Side-chain substitutions in a minibinder designed against a Clostridium bAvd-like protein

Target, a bAvd-like domain-containing protein from Clostridium sp. CAG:245_30_32: MPRTEKFNIGNEFKSVMYKTLENILYINKVEISKRMYYLNLIDALLSTQRVMLRLMVKNRWIDEKKFRVSMEMLYEIGKILGGLIKQYAKNNKK

Starting binder, 77 residues: MSDKEFEELFKFNLKVRKLLKELAKAVNEEIALEQLFDKNDENVDIPIIKIKKRIKIIQKRKKEIMKELEKFEKKLQ

In silico complex, binder last:
Amino acid sequence: MPRTEKFNIGNEFKSVMYKTLENILYINKVEISKRMYYLNLIDALLSTQRVMLRLMVKNRWIDEKKFRVSMEMLYEIGKILGGLIKQYAKNNKK
Amino acid sequence: MSDKEFEELFKFNLKVRKLLKELAKAVNEEIALEQLFDKNDENVDIPIIKIKKRIKIIQKRKKEIMKELEKFEKKLQ
Repeated sequence: MPRTEKFNIGNEFKSVMYKTLENILYINKVEISKRMYYLNLIDALLSTQRVMLRLMVKNRWIDEKKFRVSMEMLYEIGKILGGLIKQYAKNNKK
Repeated sequence: MSDKEFEELFKFNLKVRKLLKELAKAVNEEIALEQLFDKNDENVDIPIIKIKKRIKIIQKRKKEIMKELEKFEKKLQ
């Protein structure tokens, strides 16, 4: 039972990470009107990763140090993407 | 998830962060140079030819970064 939940959360975390990268690649390929849609998807996926990390540390499947380092990295990725999309919108020619 | 699986996923996100940081730097510099190029600003000491050459170098760098992200994504499946 607990082992099955640990396995399921690990697989879902990997899937969410892969989907996050996939959506990042689409931002540079879509027209400006659709970039905010993909940013919102990426933000939701990063938030899902944060929730999963909280579950993992609460259940002691990862230690506190791994949790904090991972949360900071996800925050930094989100900031970088937000900055990119802001720059594309600011310098937008379509 | 095992410690090894966590380390693999952490390294994945670390690589993504590194490449995105490099992309953001390239995009920011490109935009700044394009604004100088599009402005008829006589206070700019840099010749237009050097600005155009720098923009092309940055555009090549952006393409390389995006190719690395695509290669990394393809390796996952």

The site was a largely helical surface of the target, with exposed hydrophobic residues bordered by charged ones. In the starting model, the binder's first helix ran from near target Gly10 and Ile62, past Met17 and Met73, to Leu84 and Tyr88. Its second helix lay alongside target Tyr18, Leu21 and Leu25. All structures and binding effects were predicted by computation, and none was measured.

Each round altered the best design so far, called the incumbent, and was compared with it. Substitutions always refer to the binder, and target residues are identified as such.

Round 1 introduced Leu69Lys+Glu73Met into the second helix, where Leu69 rested on target Leu25 and Glu73 on target Leu21 and Leu25. Predicted affinity fell sharply. No reliable binding arrangement emerged. Placing a charged lysine against a leucine may have been costly, although the effects of the two substitutions could not be separated.

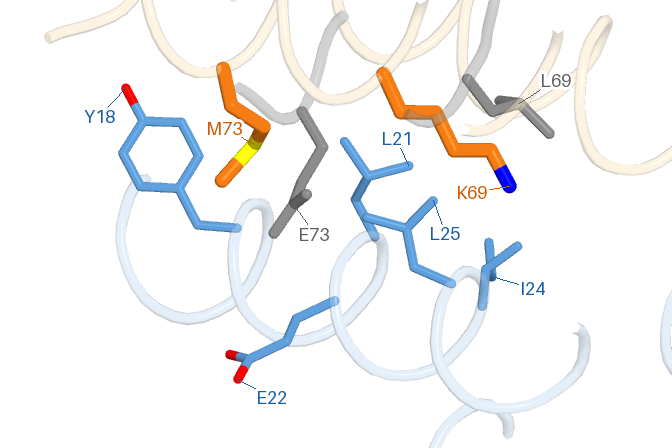
Leu69Lys+Glu73Met near target Leu21 and Leu25, with old side chains in gray, new ones in orange and target residues in blue. Each close-up shows one of several predicted models, with close polar atoms joined by dashes; only those that persist from model to model count as bonds in the text.

Round 2 tested Met66Ile+Leu76Phe in the same helix. Met66 touched target Leu25 and Asn28, and Leu76 touched target Tyr18. The calculation disfavored the pair. The binder shifted, with Ile66 retaining only target Leu25 and Phe76 moving to target Lys14. Both replacements were hydrophobic, so the shorter reach of isoleucine or the bulk of phenylalanine was a more plausible cause than polarity.

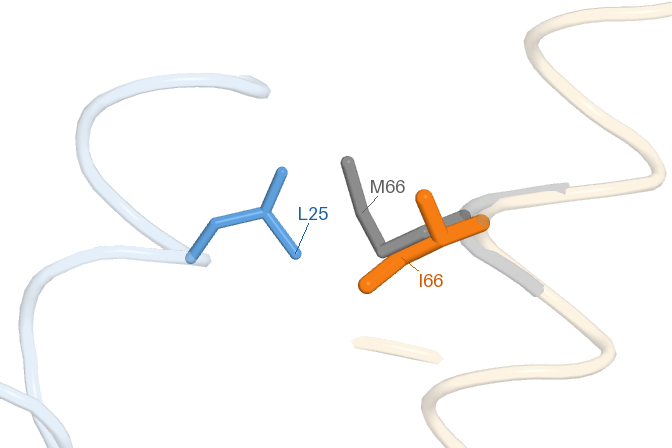
Met66Ile beside target Leu25, with the two binders superimposed.

In round 3, Leu23Val shortened a first-helix side chain that lay against target Leu84. Predicted affinity was lower. Val23 made no consistent contact with the target, and binder Leu20 exchanged target Ile24 for Ile80. Valine, one carbon smaller and less suited to a helix, probably could not span the gap.

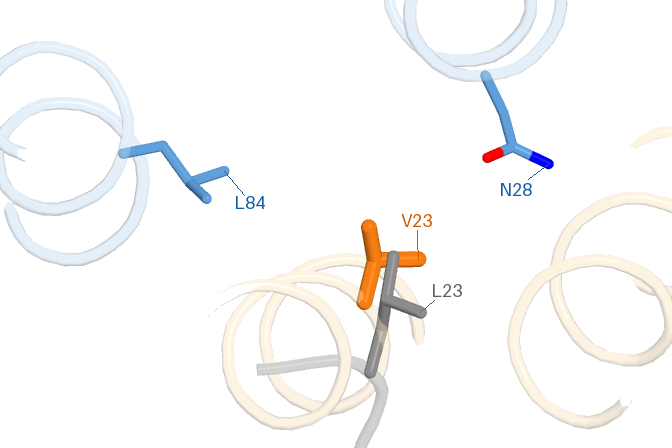
Leu23Val with target Asn28 and Leu84.

Round 4 combined Phe6Arg+Ala24Gln in the first helix. Phe6 sat against target Ile62 and Lys66, and Ala24 against target Leu84. The result was a large drop in predicted affinity, and the binder could not be placed with confidence. Both substitutions brought polar groups to nonpolar contacts, and the arginine may also have been repelled by target Lys66. Either could have been responsible.

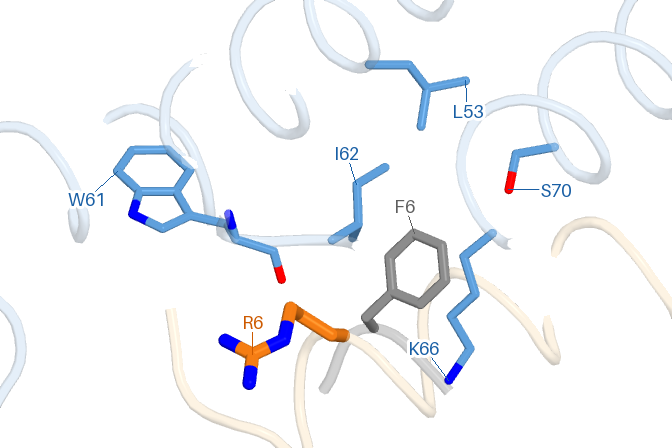
Phe6Arg among target Leu53, Trp61, Ile62 and Lys66.

Round 5 applied Glu73Ile+Leu76Ser to the residues covering target Leu21 and Leu25, and target Tyr18, respectively. Predicted affinity fell. Ile73 kept both leucines and added target Glu22, while Ser76 still touched target Tyr18 and hydrogen-bonded to it through the backbone. These additions may not have repaid the loss of leucine's nonpolar surface, or the isoleucine itself may have fitted poorly.

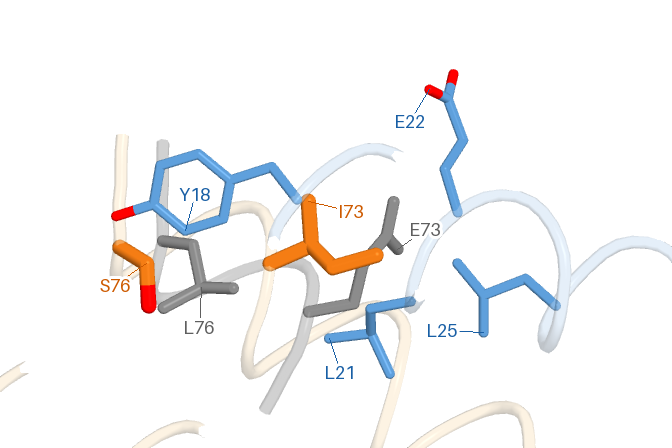
Glu73Ile+Leu76Ser with target Tyr18, Leu21, Glu22 and Leu25.

Round 6 paired Phe6Lys+Glu70Tyr. Phe6 contacted target Ile62 and Lys66, while Glu70 lay on target Leu25 and formed a salt bridge with target Lys29. This variant was strongly disfavored by the calculation and had no dependable bound structure. As in round 4, a positive charge had replaced the ring at position 6, suggesting a shared cause, but removal of the salt bridge could also have contributed.

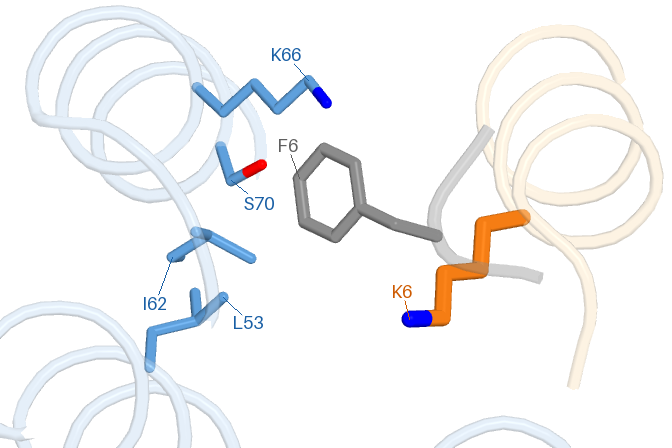
Phe6Lys near target Leu53, Ile62, Lys66 and Ser70, with the two binders superimposed.

Round 7 made the single substitution Glu73Val, over target Leu21 and Leu25. Predicted affinity was lower than the incumbent's. Val73 touched the same leucines, so the contacts did not explain the decline. Valine and the isoleucine of round 5 both branch next to the backbone, which may have suited this helical position less well than a flexible chain.

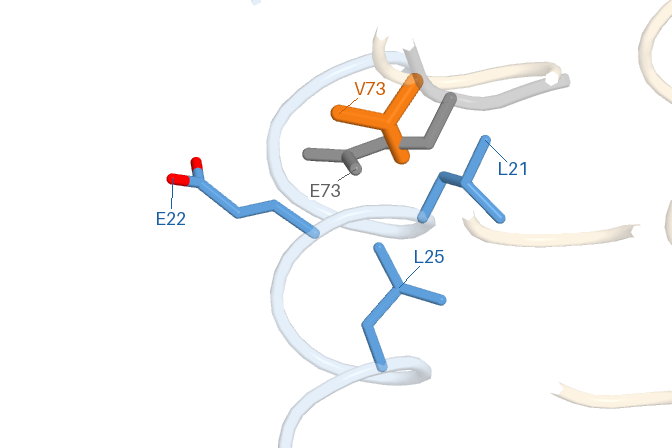
Glu73Val with target Leu21, Glu22 and Leu25.

In round 8, Phe12Asn replaced a first-helix ring that lay across target Met17, Tyr18 and Leu21. Predicted affinity fell steeply, and no trustworthy complex was obtained. Because this substitution stood alone, it pointed directly to the importance of position 12. A small polar amide presumably could not cover the hydrophobic patch as the ring had.

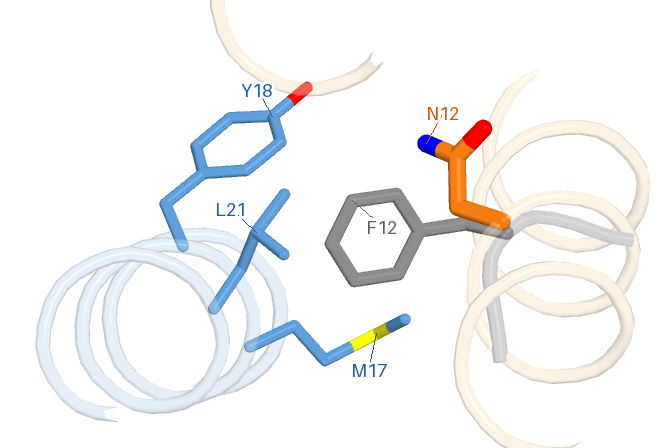
Phe12Asn facing target Met17, Tyr18 and Leu21.

Round 9 reversed a charge with Glu73Lys, again at the residue touching target Leu21 and Leu25. Predicted affinity was essentially unchanged, and the incumbent was retained. Lys73 kept both leucines and also reached target Tyr18 and Glu22. The position apparently accepted either charge on a long side chain, and the extra contacts brought no evident benefit.

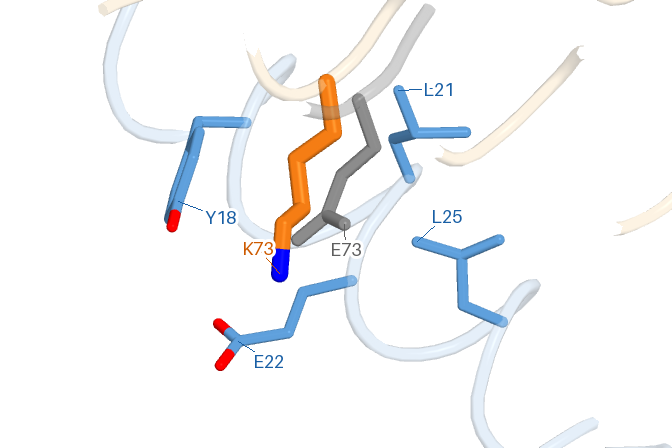
Glu73Lys with target Tyr18, Leu21, Glu22 and Leu25.

Round 10 exchanged two first-helix rings through Phe10Ala+Phe12Met. Phe10 contacted target Val69, Ser70 and Met73, and Phe12 covered target Met17, Tyr18 and Leu21. The calculation disfavored the variant. Ala10 had no persistent target partner, while Met12 held target Met17 and Tyr18 but lost Leu21. Reduced hydrophobic packing was the likely cause. The penalty was milder than for Phe12Asn alone, suggesting that methionine preserved part of the ring's role.

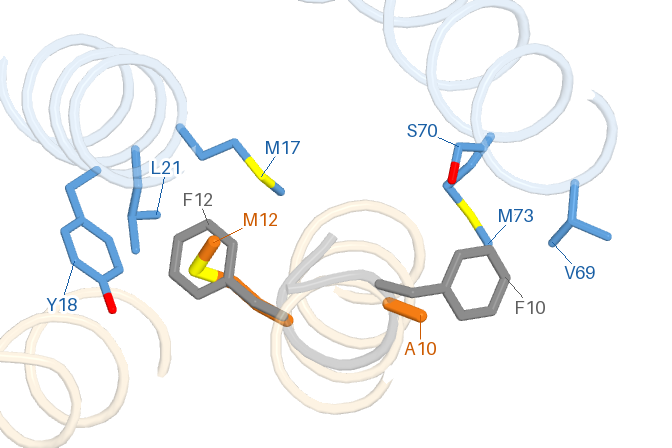
Phe10Ala+Phe12Met with target Met17, Tyr18, Leu21, Val69, Ser70 and Met73.

Round 11 tested Met1Leu in the binder's N-terminal loop, where Met1 touched target Gly10 and Met56. Predicted affinity declined. Leu1 kept both partners, although binder Glu73, far along the chain, lost target Leu25. The local contacts offered no clear explanation.

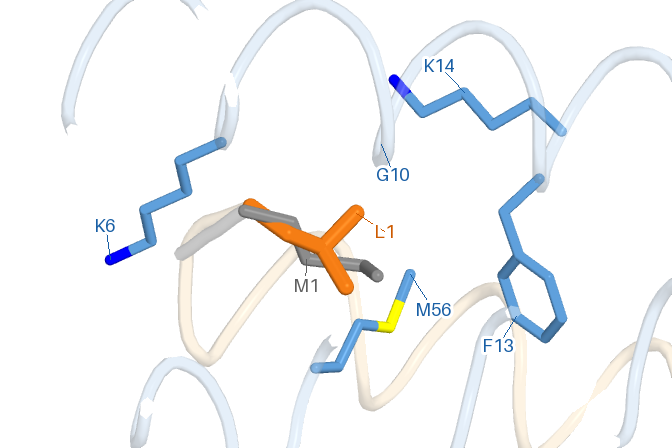
Met1Leu near target Gly10 and Met56.

In round 12, Glu70Gly removed the side chain that lay on target Leu25 and paired with target Lys29. The variant had lower predicted affinity. Gly70 only grazed the leucine, and the salt bridge was gone. Those losses, together with glycine's tendency to destabilize helices, plausibly accounted for the result.

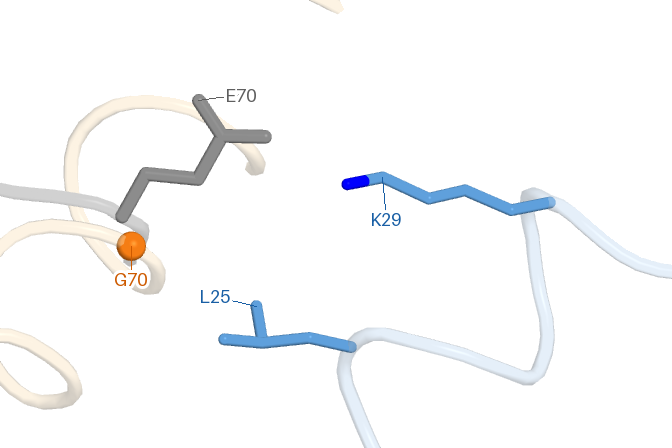
Glu70Gly with target Leu25 and Lys29.

Round 13 introduced Arg17His in the middle of the first helix. Arg17 lay against target Met73, Glu76 and Ile77 and formed a salt bridge with the glutamate. Predicted affinity rose, and the variant became the incumbent. His17 gave up that salt bridge, hydrogen-bonded to target Gln49 and settled against target Met73, Leu74 and Ile77.

The binder also shifted as a whole. Its Asp3 gained salt bridges with target Arg3 and Lys6, and its Phe6 left target Ile62 and Lys66. A compact ring capable of hydrogen bonding probably suited the mostly nonpolar surroundings better than a long charged chain, though some of the gain may have come from the new placement.

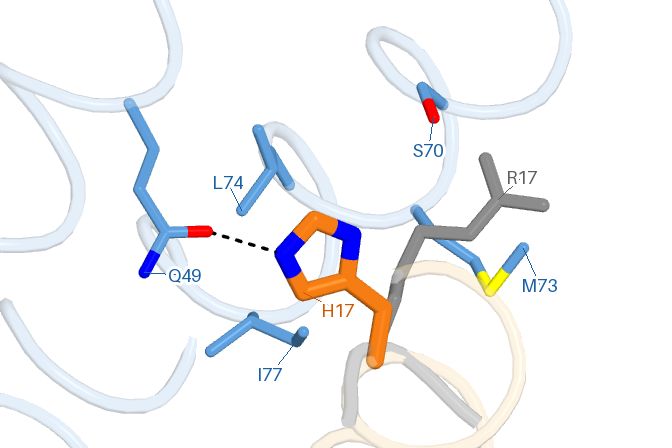
Arg17His with target Gln49, Met73, Leu74 and Ile77, with the two binders superimposed.

Round 14 added Gln59Arg+Glu73Gln to the second helix of the His17 design. Gln59 had no regular target contact, whereas Glu73 now touched target Tyr18, Leu21 and Leu25. The calculation favored the pair, and both were carried forward. Gln73 kept those partners, added target Glu22 and hydrogen-bonded to the backbone of target Tyr18, while Arg59 remained out of contact. A neutral amide can donate a hydrogen bond and avoids repulsion from a nearby glutamate, making Gln73 a plausible contributor. Neither substitution was tested alone, however, and an indirect effect of Arg59 remained possible.

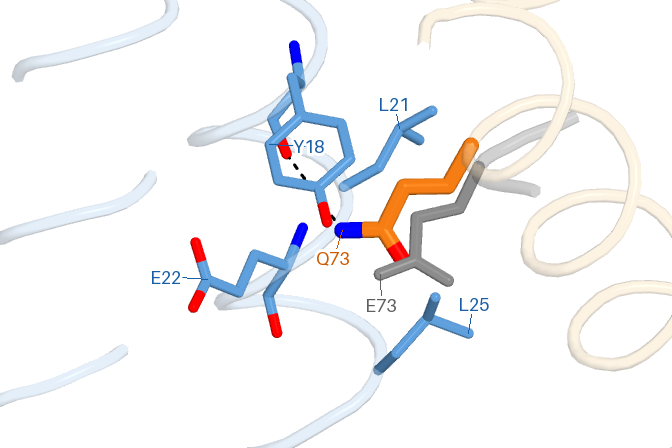
Glu73Gln with target Tyr18, Leu21, Glu22 and Leu25.

In round 15, Ala24Leu enlarged a residue that now faced target Ile80. Predicted affinity stayed about level, so the substitution was not kept. Leu24 touched target Ile80 and Leu81, but binder Asn28 lost target Ile80, among other small rearrangements. There seemed to be room for a larger hydrophobic group, with gains and losses roughly cancelling.

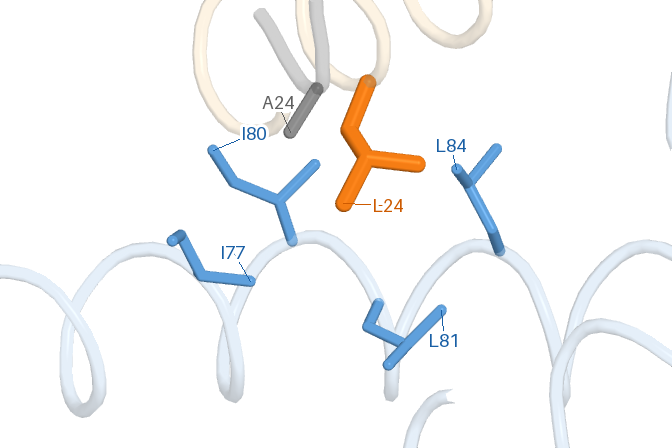
Ala24Leu among target Ile77, Ile80, Leu81 and Leu84.

Round 16 tested Leu69Phe, at a residue that rested on target Leu21 in the incumbent. Predicted affinity was much lower. Phe69 contacted target Tyr18 instead, the binder moved, and its Met1, Phe6 and Leu9 lost contacts with target Asn11, Gly10 and Phe13, respectively. The rigid ring probably did not fit the leucine's space. Together with round 1, this suggested a need for both aliphatic character and suitable size.

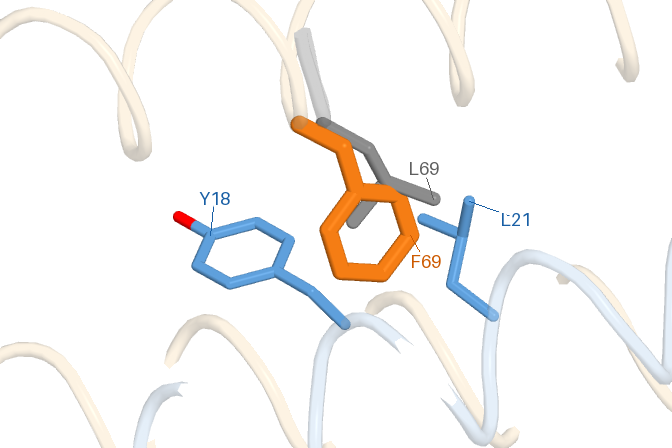
Leu69Phe with target Tyr18 and Leu21, with the two binders superimposed.

Round 17 made Leu76Tyr near the binder's C terminus, where Leu76 now touched target Lys14, Met17 and Tyr18. The calculation strongly disfavored it. Tyr76 retained only target Tyr18, and binder Met66 lost target Ile24. A large ring with a polar tip appeared unable to sit where leucine had, consistent with the declines seen when phenylalanine or serine occupied this position in paired substitutions.

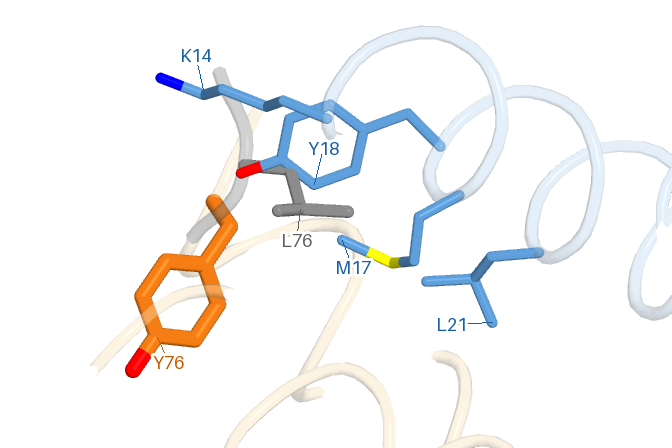
Leu76Tyr with target Lys14, Met17, Tyr18 and Leu21.

In round 18, Ala24Asp placed a negative charge at the residue facing target Ile80. Predicted affinity fell. Asp24 still touched the isoleucine, but the binder shifted and its Met1 lost target Phe7 and Asn11. Since leucine had been tolerated here, the likely problem was the cost of holding a carboxylate against a nonpolar surface.

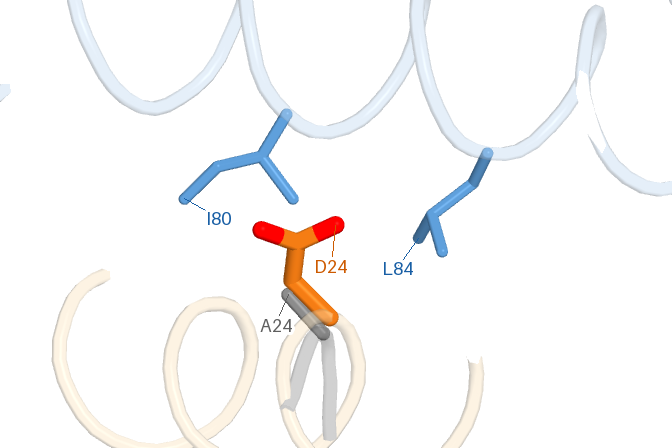
Ala24Asp with target Ile80 and Leu84, with the two binders superimposed.

The best design overall was that of round 14, carrying Arg17His+Gln59Arg+Glu73Gln. Its predicted affinity was far higher than that of the starting binder, and its interface was modelled with confidence.

Final binder: MSDKEFEELFKFNLKVHKLLKELAKAVNEEIALEQLFDKNDENVDIPIIKIKKRIKIIRKRKKEIMKELEKFQKKLQ

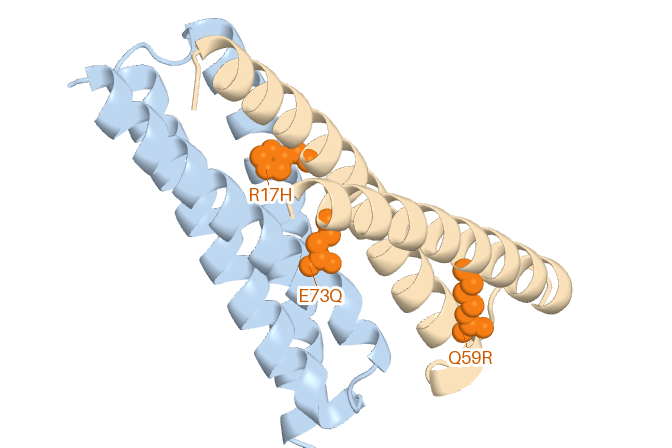
The final complex, with the target in pale blue, the binder in pale orange and side chains that differ from the start as orange spheres.

Taken together, the predictions favored a hydrophobic face on the binder's first helix. In the final model, Phe12 lay on target Met17, Phe6 against target Met56 and Trp61, and Phe10 against target Leu53 and Ile62. The evidence for keeping a ring was clearest at position 12, since positions 6 and 10 were changed only in pairs. Within this face, the calculation preferred histidine to arginine at position 17, where it could hydrogen-bond to target Gln49. Alanine or leucine served at position 24, and the original Met1 and Leu23 were preferred to their replacements.

On the second helix, the predictions favored leucine at positions 69 and 76, against target Leu21 and the Lys14, Met17 and Tyr18 patch, respectively, and glutamate over glycine at position 70. Position 73 did best with a long, unbranched polar side chain, with glutamine favored in combination with Arg59. The changes to avoid, by these calculations, were a small polar residue at 12, an acid at 24, aromatic rings at 69 or 76, β-branched residues at 23 or 73 and, less certainly, positive charge at 6 or 69.